The target is a DUF721 domain-containing protein from Bacillota: MKKPDFDTFRAIFLACLGRHNSSAVEVSQWQELGGIELRRQILESVNKKLIEGWGLSFEVNSRLLQLAGPVESVIIQAYHEFNTIFMMEKINKKIRARLN

The starting binder is a nanobody, numbered sequentially along its chain: EVQLVESGGGVVQPGGSLRLSCAASGFTSRILASYWYRQAAGIERELIASIFATGSTLYVKSVKGRFTISRDNSENTMYLQMNSLRAEDTGLYYCATSTESNPYGPEPDHWGQGTLVTVSS

Structure prediction before any mutation:
């Protein structure tokens, strides 16, 4: 089971950001990108690509939508959560095999 | 300097409960996630539970429904409530954190020393 590296994840995220907000070059803070619904659409677009590519996604919740700080901080947080989900799936497969 | 200190380990009978604590101090980078790992004899240290800065939680299947990870941000303390303990839960339990200083994976930046949990009759 293979996952994207950070550079690939970041590229996907930035492509989704650009598709939903072509003027993003002027906005450095995540909480300043439109309203919560625009940010939700961006994150859901990222998850659509992750599901298509790797069959897994991170949770889109109010804390991630409202995270204070630069866009890079949101990318890092989302990537870390996605990686942890990937690792848990590997561990769960090993446990399931042992039990059967 | 960063310190993680586990406590609450001990000896318990099968079916019993324990609550582990992890006190955190000295962090200068934003914490992305906190974890519990365990290491049984003859097995590599394995991630069993995570709590993210977003509040989301994840568990491996073998502990889901029995263990609960939680956090008290006012005290910089993370907990693992372990119920319905089994012999296979015996092992050394570590708390760990990941910070923005090393964002590229779930591998923690910082580790505690571990607290021993023994489930035996």
């Amino acid at each position: 089971m293979k996952k994207p590296d950070f550079d690939t994840f970041r590229a996907i995220f930035l492509a989704c950001l650009g598709r939903h907000n072509s003027s993003a070059v002027e906005v450095s803070q995540w909480q300043e990108l439109g309203g919560i619904e625009l940010r939700r659409q961006i994150l859901e677009s990222v998850n659509k690509k992750l599901i298509e590519g790797w069959g897994l996604s991170f949770e889109v919740n109010s804390r991630l939508l409202q995270l204070a700080g630069p866009v890079e901080s949101v990318i890092i947080q989302a990537y870390h959560e996605f990686n942890t989900i990937f690792m848990m799936e590997k561990i769960n497969k090993k446990i399931r095999a042992r039990l059967n | 300097e960063v310190q993680l200190v586990e406590s609450g380990g001990g000896v318990v009978q099968p079916g019993g409960s324990l609550r582990l604590s992890c006190a955190a101090s000295g962090f200068t980078s934003r914490i992305l996630a906190s974890y519990w790992y365990r290491q049984a004899a003859g097995i590599e240290r394995e991630l069993i539970a995570s709590i993210f800065a977003t509040g989301s939680t994840l568990y491996v299947k073998s502990v889901k429904g029995r263990f609960t990870i939680s956090r008290d941000n006012s005290e910089n303390t993370m907990y693992l409530q372990m119920n319905s303990l089994r012999a296979e839960d015996t092992g050394l339990y570590y708390c760990a954190t990941s910070t923005e200083s090393n964002p590229y994976g779930p591998e923690p930046d910082h580790w505690g020393q571990g607290t021993l949990v023994t489930v035996s009759s």

All structures and outcomes here come from predicted complexes and their interface scores, not from measurement.

The first design makes the edit S98Y in CDR3, where Ser98 grazes the target's His80. It is inferior by the score to the starting sequence, which remains the template, the best design so far. No reliable pose emerges, so crowding by the tyrosine ring is only a possible cause.

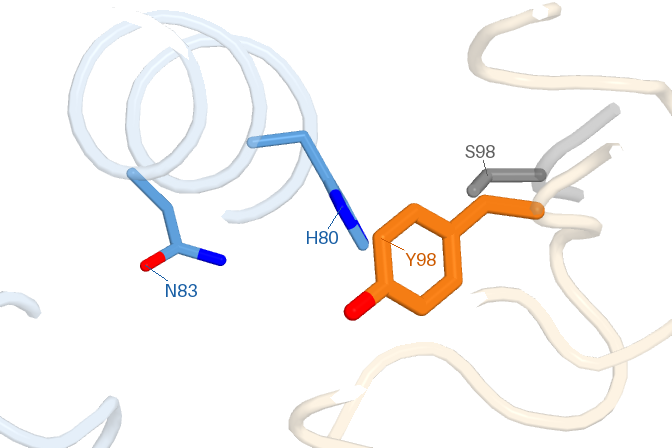
S98Y is shown near His80 and Asn83, with the old side chain gray, the new one orange and target residues blue. In every panel, a dashed line is a polar contact in that particular model; the discussion ignores those that don't recur across predictions.

R30W and P103Q come together. Arg30 in CDR1 brushes the target's Leu67 and Ser73, while Pro103 in CDR3 rests on its Ile76. By the score, the pair is far inferior. The complex is too uncertain to read, and either the bulky tryptophan or the loss of proline's rigidity could be responsible.

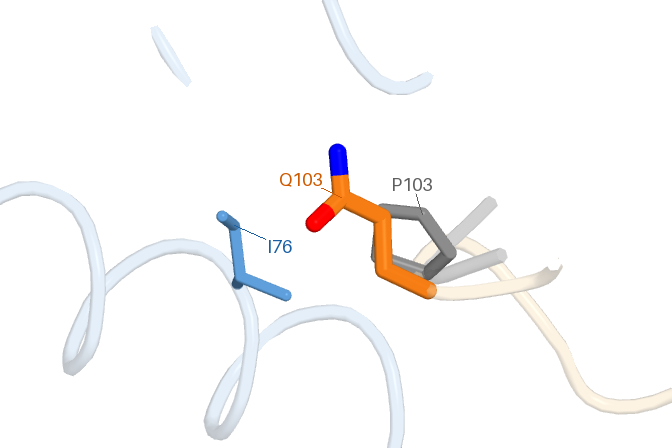
P103Q is shown beside the target's Ile76.

S56D changes a CDR2 serine that hydrogen-bonds to the target's Glu59 and Asn61. The score rates this design inferior. Its pose is unresolved, but a carboxylate placed next to Glu59 would plausibly be repelled.

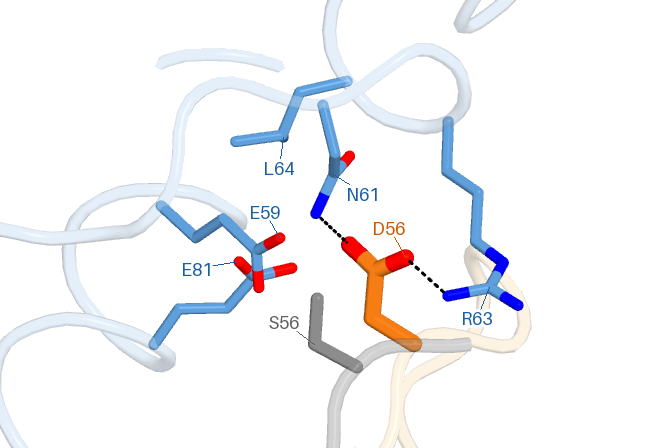
S56D appears among the target's Glu59, Asn61, Arg63, Leu64 and Glu81.

Y59D replaces a CDR2 tyrosine in marginal contact with the target's Met88. The design is superior by the score and becomes the template. Asp59 is just as peripheral, although the binder's Thr54 gains a backbone hydrogen bond to the target's Asn61. Contacts at the edited position do not explain the gain.

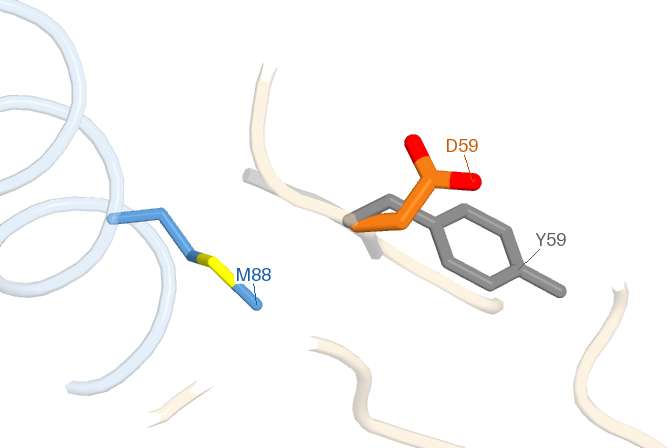
Y59D is shown near the target's Met88.

The next design combines T54V and Y104L. Thr54 in CDR2 lies against the target's Leu64 and Gln77, bonding to Glu81 and, through the backbone, Asn61. Tyr104 in CDR3 meets the target's Phe6. The result is far inferior by the score. Leu104 reaches further across the target, to Ile76, Tyr79 and Asn83, but Val54 loses the Glu81 bond, and the binder's Leu32 and Ser56 lose hydrogen bonds too. Valine has a methyl where threonine has a hydroxyl, a likely cost, though neither edit is isolated.

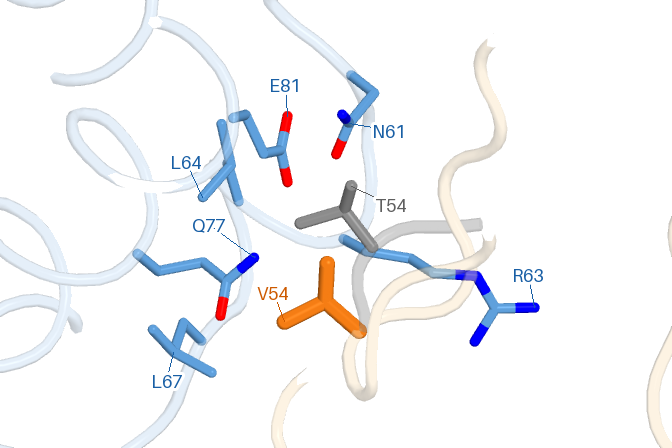
T54V is drawn with target residues including Asn61, Arg63, Gln77 and Glu81.

A53K alters a CDR2 alanine that lightly contacts the target's Arg63 and Gln77. It proves far inferior by the score. Lys53 only skims Gln77, while the binder's Leu32, Thr54 and Ser56 lose hydrogen bonds. A long, positive side chain near Arg63 may unsettle this polar patch.

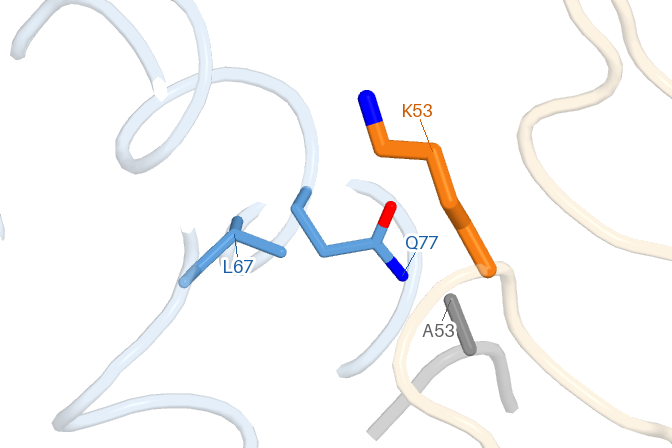
A53K is shown with the target's Leu67 and Gln77.

L58A shortens a CDR2 leucine lying across the target's Thr84, Ile85 and Met88. By the score this is superior, and the edit joins the template. Ala58 keeps only the Met88 contact. Framework Glu46 now meets the target's Ile91, and the binder's Ser56 gives up its bond to Asn61. The smaller side chain may let the nanobody settle more comfortably against the helix.

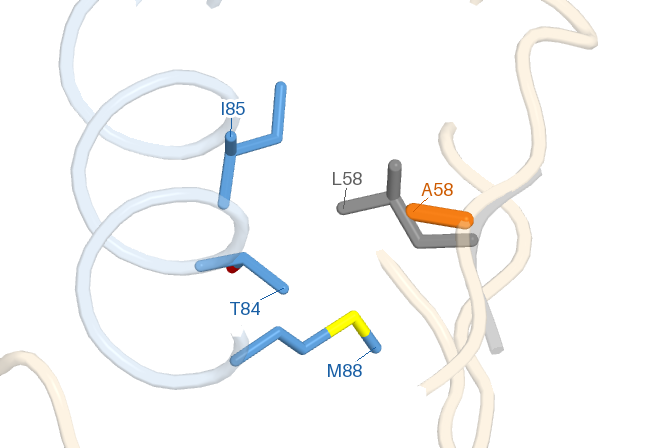
L58A faces the target's Thr84, Ile85 and Met88.

T54L edits the threonine that bonds to the target's Asn61 and Glu81 and touches Leu64 and Gln77. The design comes out far inferior by the score. Leu54 still packs here, but its backbone bond moves to the target's Arg63, the Glu81 bond is gone, and the binder's Ser56 parts from the target's Glu59. This single edit suggests that hydrophobic contact cannot stand in for the hydroxyl.

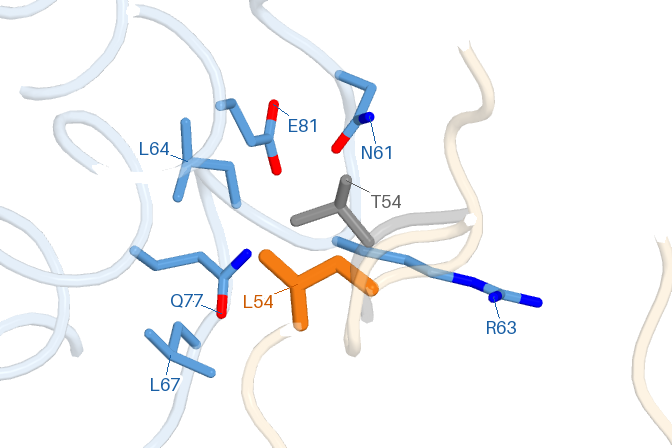
T54L is shown amid target residues including Arg63, Leu64, Gln77 and Glu81.

A33L enlarges a CDR1 alanine that has no consistent target contact. The score marks it far inferior, and the binder cannot be placed with confidence. There may be no room for leucine, either within the nanobody or against the target.

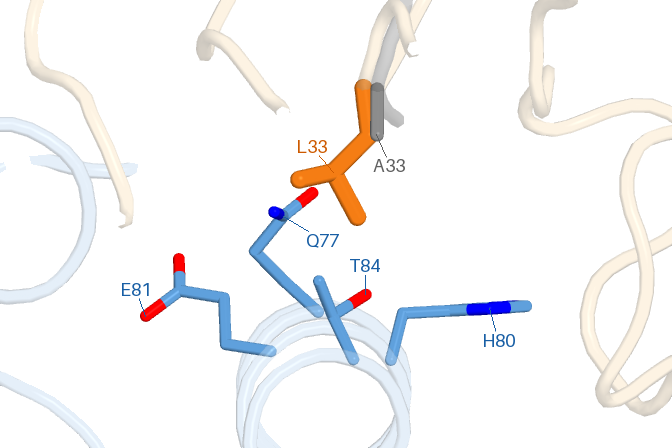
A33L appears near the target's Gln77, His80, Glu81 and Thr84.

R30L is paired with S50R. In this template Arg30 hydrogen-bonds to the target's Gln77, and Ser50 in CDR2 just reaches its Thr84 and Met88. This design is far inferior by the score and has no dependable pose. Leucine cannot make a side-chain hydrogen bond, and arginine brings bulk and charge toward Met88, so either edit could be at fault.

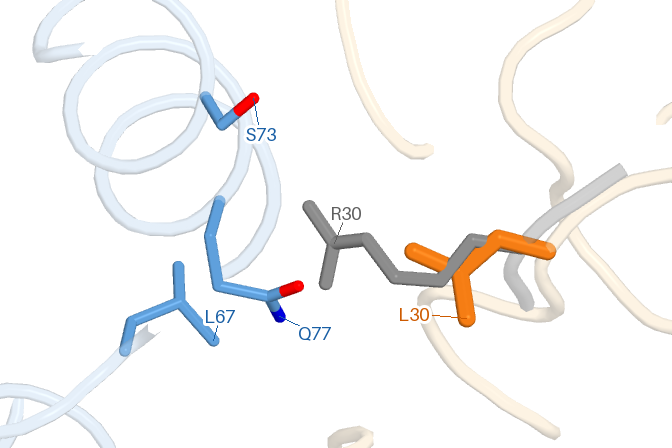
R30L is laid onto the template's pose, beside the target's Leu67, Ser73 and Gln77.

S98K and G105S change two CDR3 residues that each graze the target's His80. Together they are superior by the score, and both enter the template. Lys98 now lies against His80, while Ser105 stays marginal. The binder's Tyr35 gains a hydrogen bond to the target's Thr84, and Tyr104 bonds to the target's Glu72 and touches Ile76. A flexible lysine may fit where the earlier tyrosine ring does not, but the credit cannot be divided between the edits.

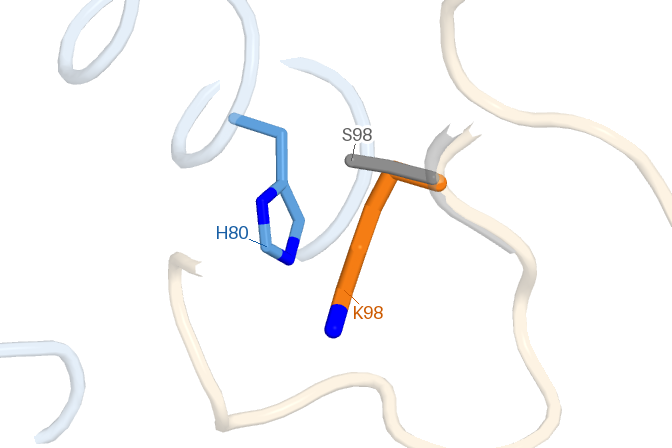
S98K is shown beside the target's His80.

F52S and A53I edit neighbours in CDR2. Phe52 covers the target's Glu81 and Thr84, and Ala53 has a backbone hydrogen bond to its Arg63. By the score, the design is far inferior. Ser52 bonds to Glu81 but leaves Thr84, as does the binder's Tyr35. Ile53 presses on the target's Gln77, which loses its bond from Arg30. Both the missing ring and the added bulk next door may contribute.

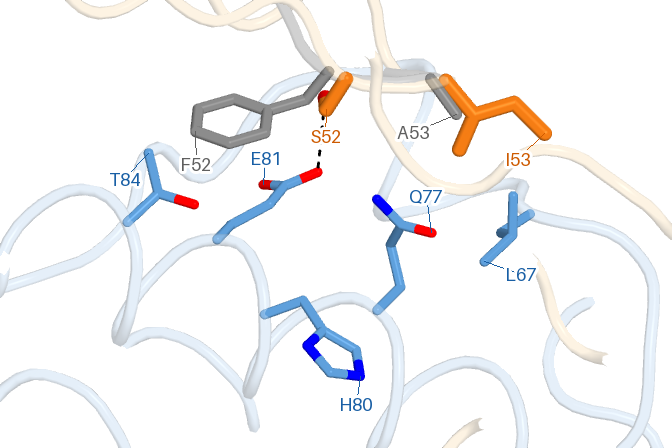
F52S and A53I are drawn with target residues including Gln77, Glu81 and Thr84.

The next edits are L32Y and F52L. Leu32 in CDR1 sits against the target's Ile76, Gln77 and His80, with a backbone bond to Gln77, while Phe52 spans its Glu81 and Thr84. The combination is far inferior by the score. Tyr32 preserves the leucine's contacts, but Leu52 misses Thr84, and framework Val60 comes away from the target's Met88. This points tentatively to the lost phenyl ring, without clearing L32Y.

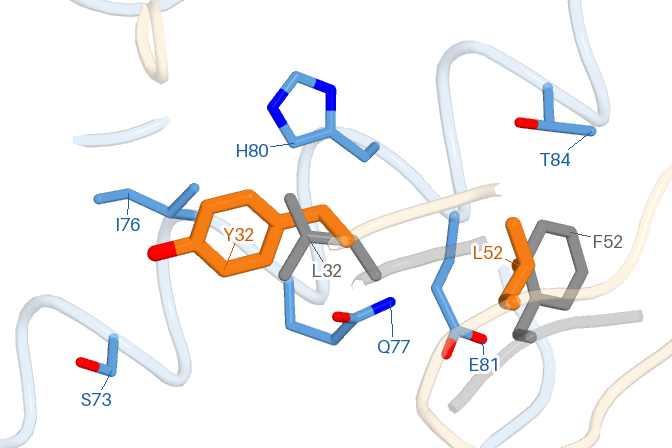
L32Y and F52L face target residues including Ile76, His80, Glu81 and Thr84.

F52L is then combined with P106L. Phe52 rests on the target's Glu81 and Thr84, and Pro106 in CDR3 skirts its Lys3, Tyr79, His80 and Asn83. The score finds this far inferior. The nanobody adopts a different pose, with Leu52 at the target's Asn92 and Leu106 at its Lys90 and Lys94. These contacts probably reflect the loss of the original fit.

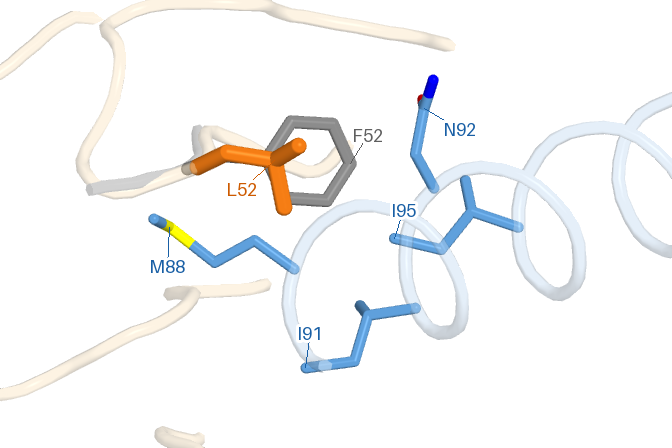
F52L is shown near the target's Met88, Ile91, Asn92 and Ile95, with the old binder laid onto the new pose.

T54D replaces the threonine that bonds to the target's Asn61 and Glu81 and contacts Arg63, Leu64 and Gln77. It is far inferior by the score, with no trustworthy pose. Aspartate would ordinarily be unable to donate a hydrogen bond to Glu81 and would repel it. Taken with valine and leucine, this suggests the site needs a small hydrogen-bond donor.

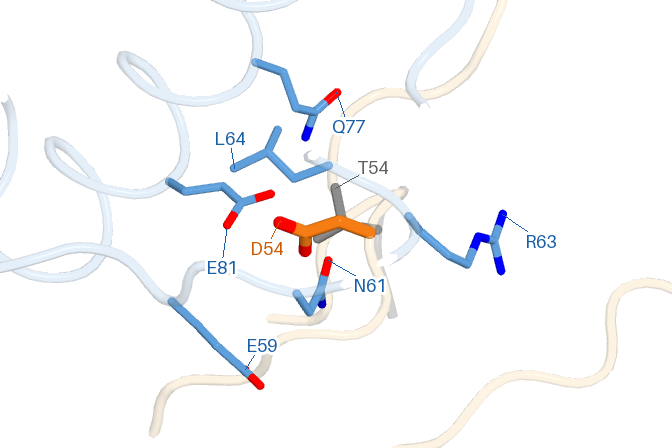
T54D is laid onto the template's pose among target residues including Asn61, Arg63 and Glu81.

Y35L and P103V follow. Tyr35 in CDR1 touches and hydrogen-bonds to the target's Thr84, and Pro103 meets its Ile76 and has a backbone bond to His80. The design is about level with the template by the score and is not kept. Leu35 has no steady contact, Val103 touches the target's Phe6 and Ile76, and the binder's Tyr104 switches its bond from Glu72 to the target's Asp7. Gains may offset losses, and neither original residue appears indispensable.

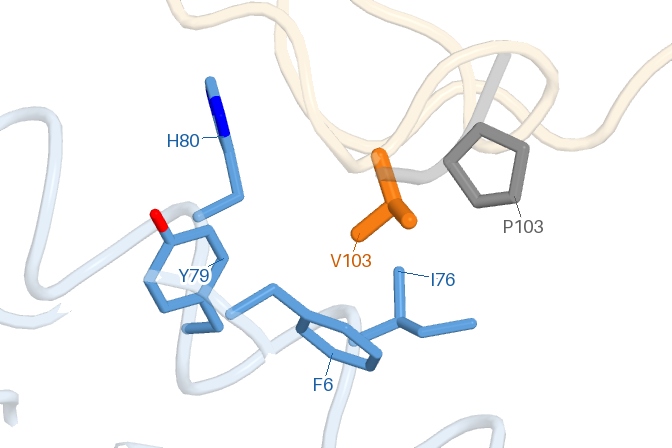
P103V appears with the target's Phe6, Ile76, Tyr79 and His80.

Another design joins F52L to S105F. Phe52 lies over the target's Glu81 and Thr84, while Ser105 brushes its His80. By the score it is far inferior, and the prediction settles on no clear arrangement. The new phenylalanine may crowd CDR3, but every design lacking Phe52 fares badly, which makes that loss the common suspect.

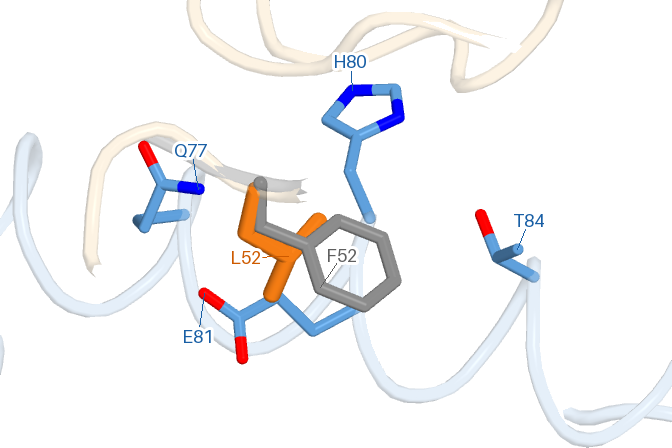
F52L is laid onto the template's pose by the target's Gln77, His80, Glu81 and Thr84.

D59Y restores the starting tyrosine where Asp59 grazes the target's Met88. The two versions are comparable by the score, so the template keeps aspartate. Tyr59 is equally marginal, and the binder's Leu32 loses its packing against Gln77. The earlier benefit of aspartate seems to depend on the surrounding sequence.

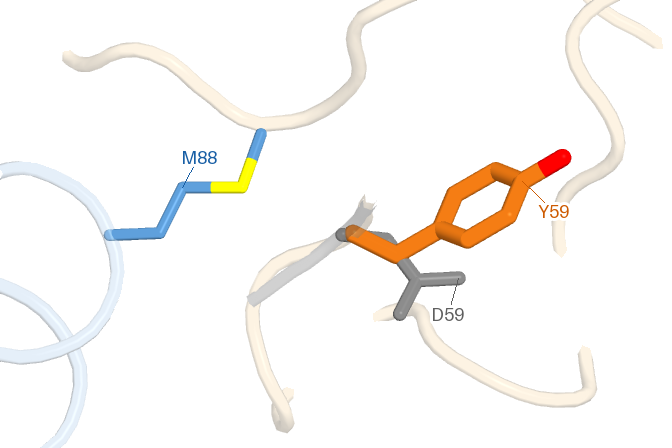
D59Y is shown next to the target's Met88.

S56R replaces the serine that touches and hydrogen-bonds to the target's Glu59. This design is inferior by the score. Arg56 forms salt bridges with the target's Glu59 and Glu81 and reaches Ile85, while the binder's Tyr104 loses contact with Ile76. These contacts do not readily explain the decline. Since aspartate also fares worse, a small neutral side chain may suit this site better than either charge.

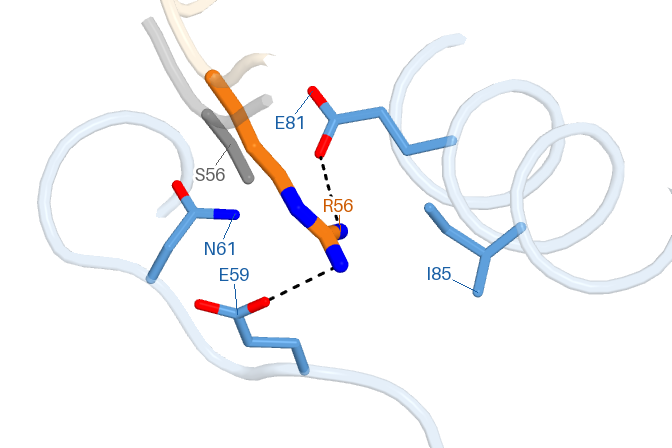
S56R is drawn with the target's Glu59, Asn61, Glu81 and Ile85.

The best design carries L58A, Y59D, S98K and G105S, has a confidently predicted interface, and is far superior to the start by the score: EVQLVESGGGVVQPGGSLRLSCAASGFTSRILASYWYRQAAGIERELIASIFATGSTADVKSVKGRFTISRDNSENTMYLQMNSLRAEDTGLYYCATKTESNPYSPEPDHWGQGTLVTVSS

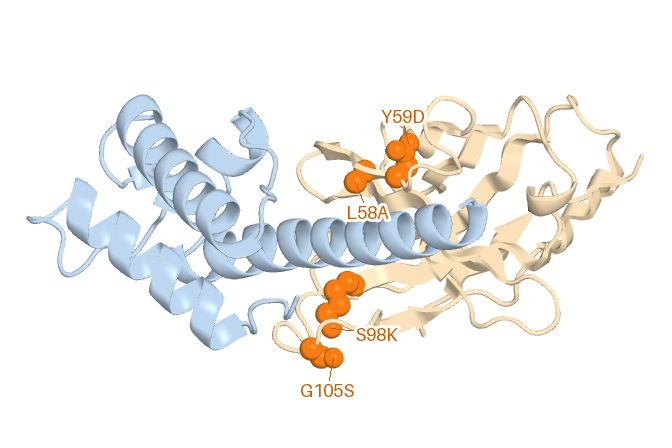
The final complex shows the target in pale blue and the binder in pale orange, with side chains that differ from the start as orange spheres.

The predictions favor a binder that follows the target's helical surface from Glu72 to Lys94, with CDR2 also reaching the polar patch at Glu59, Asn61 and Arg63. CDR2 looks the most demanding. It favors threonine at 54 to bond with the target's Glu81, serine at 56 for its Glu59, and alanines at 53 and 58. Phenylalanine at 52, over the target's Glu81 and Thr84, also appears important, although it is never edited alone.

In CDR1, Arg30 and Leu32 engage the target's Gln77, and position 33 is best left small. In CDR3, the predictions favor Lys98 together with Ser105 near the target's His80, while Tyr104 contacts its Phe6, Glu72 and Ile76. Framework Leu47 and Val60 give hydrophobic cover to the target's Met88, and Glu46 pairs with its Lys94, though no edit tests these roles. Binder position 59 is permissive, as are 35 and 103 in the one pairing tried. The predictions disfavor bulk at binder positions 33 and 53, removal of the ring at 52 or the hydroxyl at 54, tyrosine at 98, and charge at 56, even when it adds salt bridges.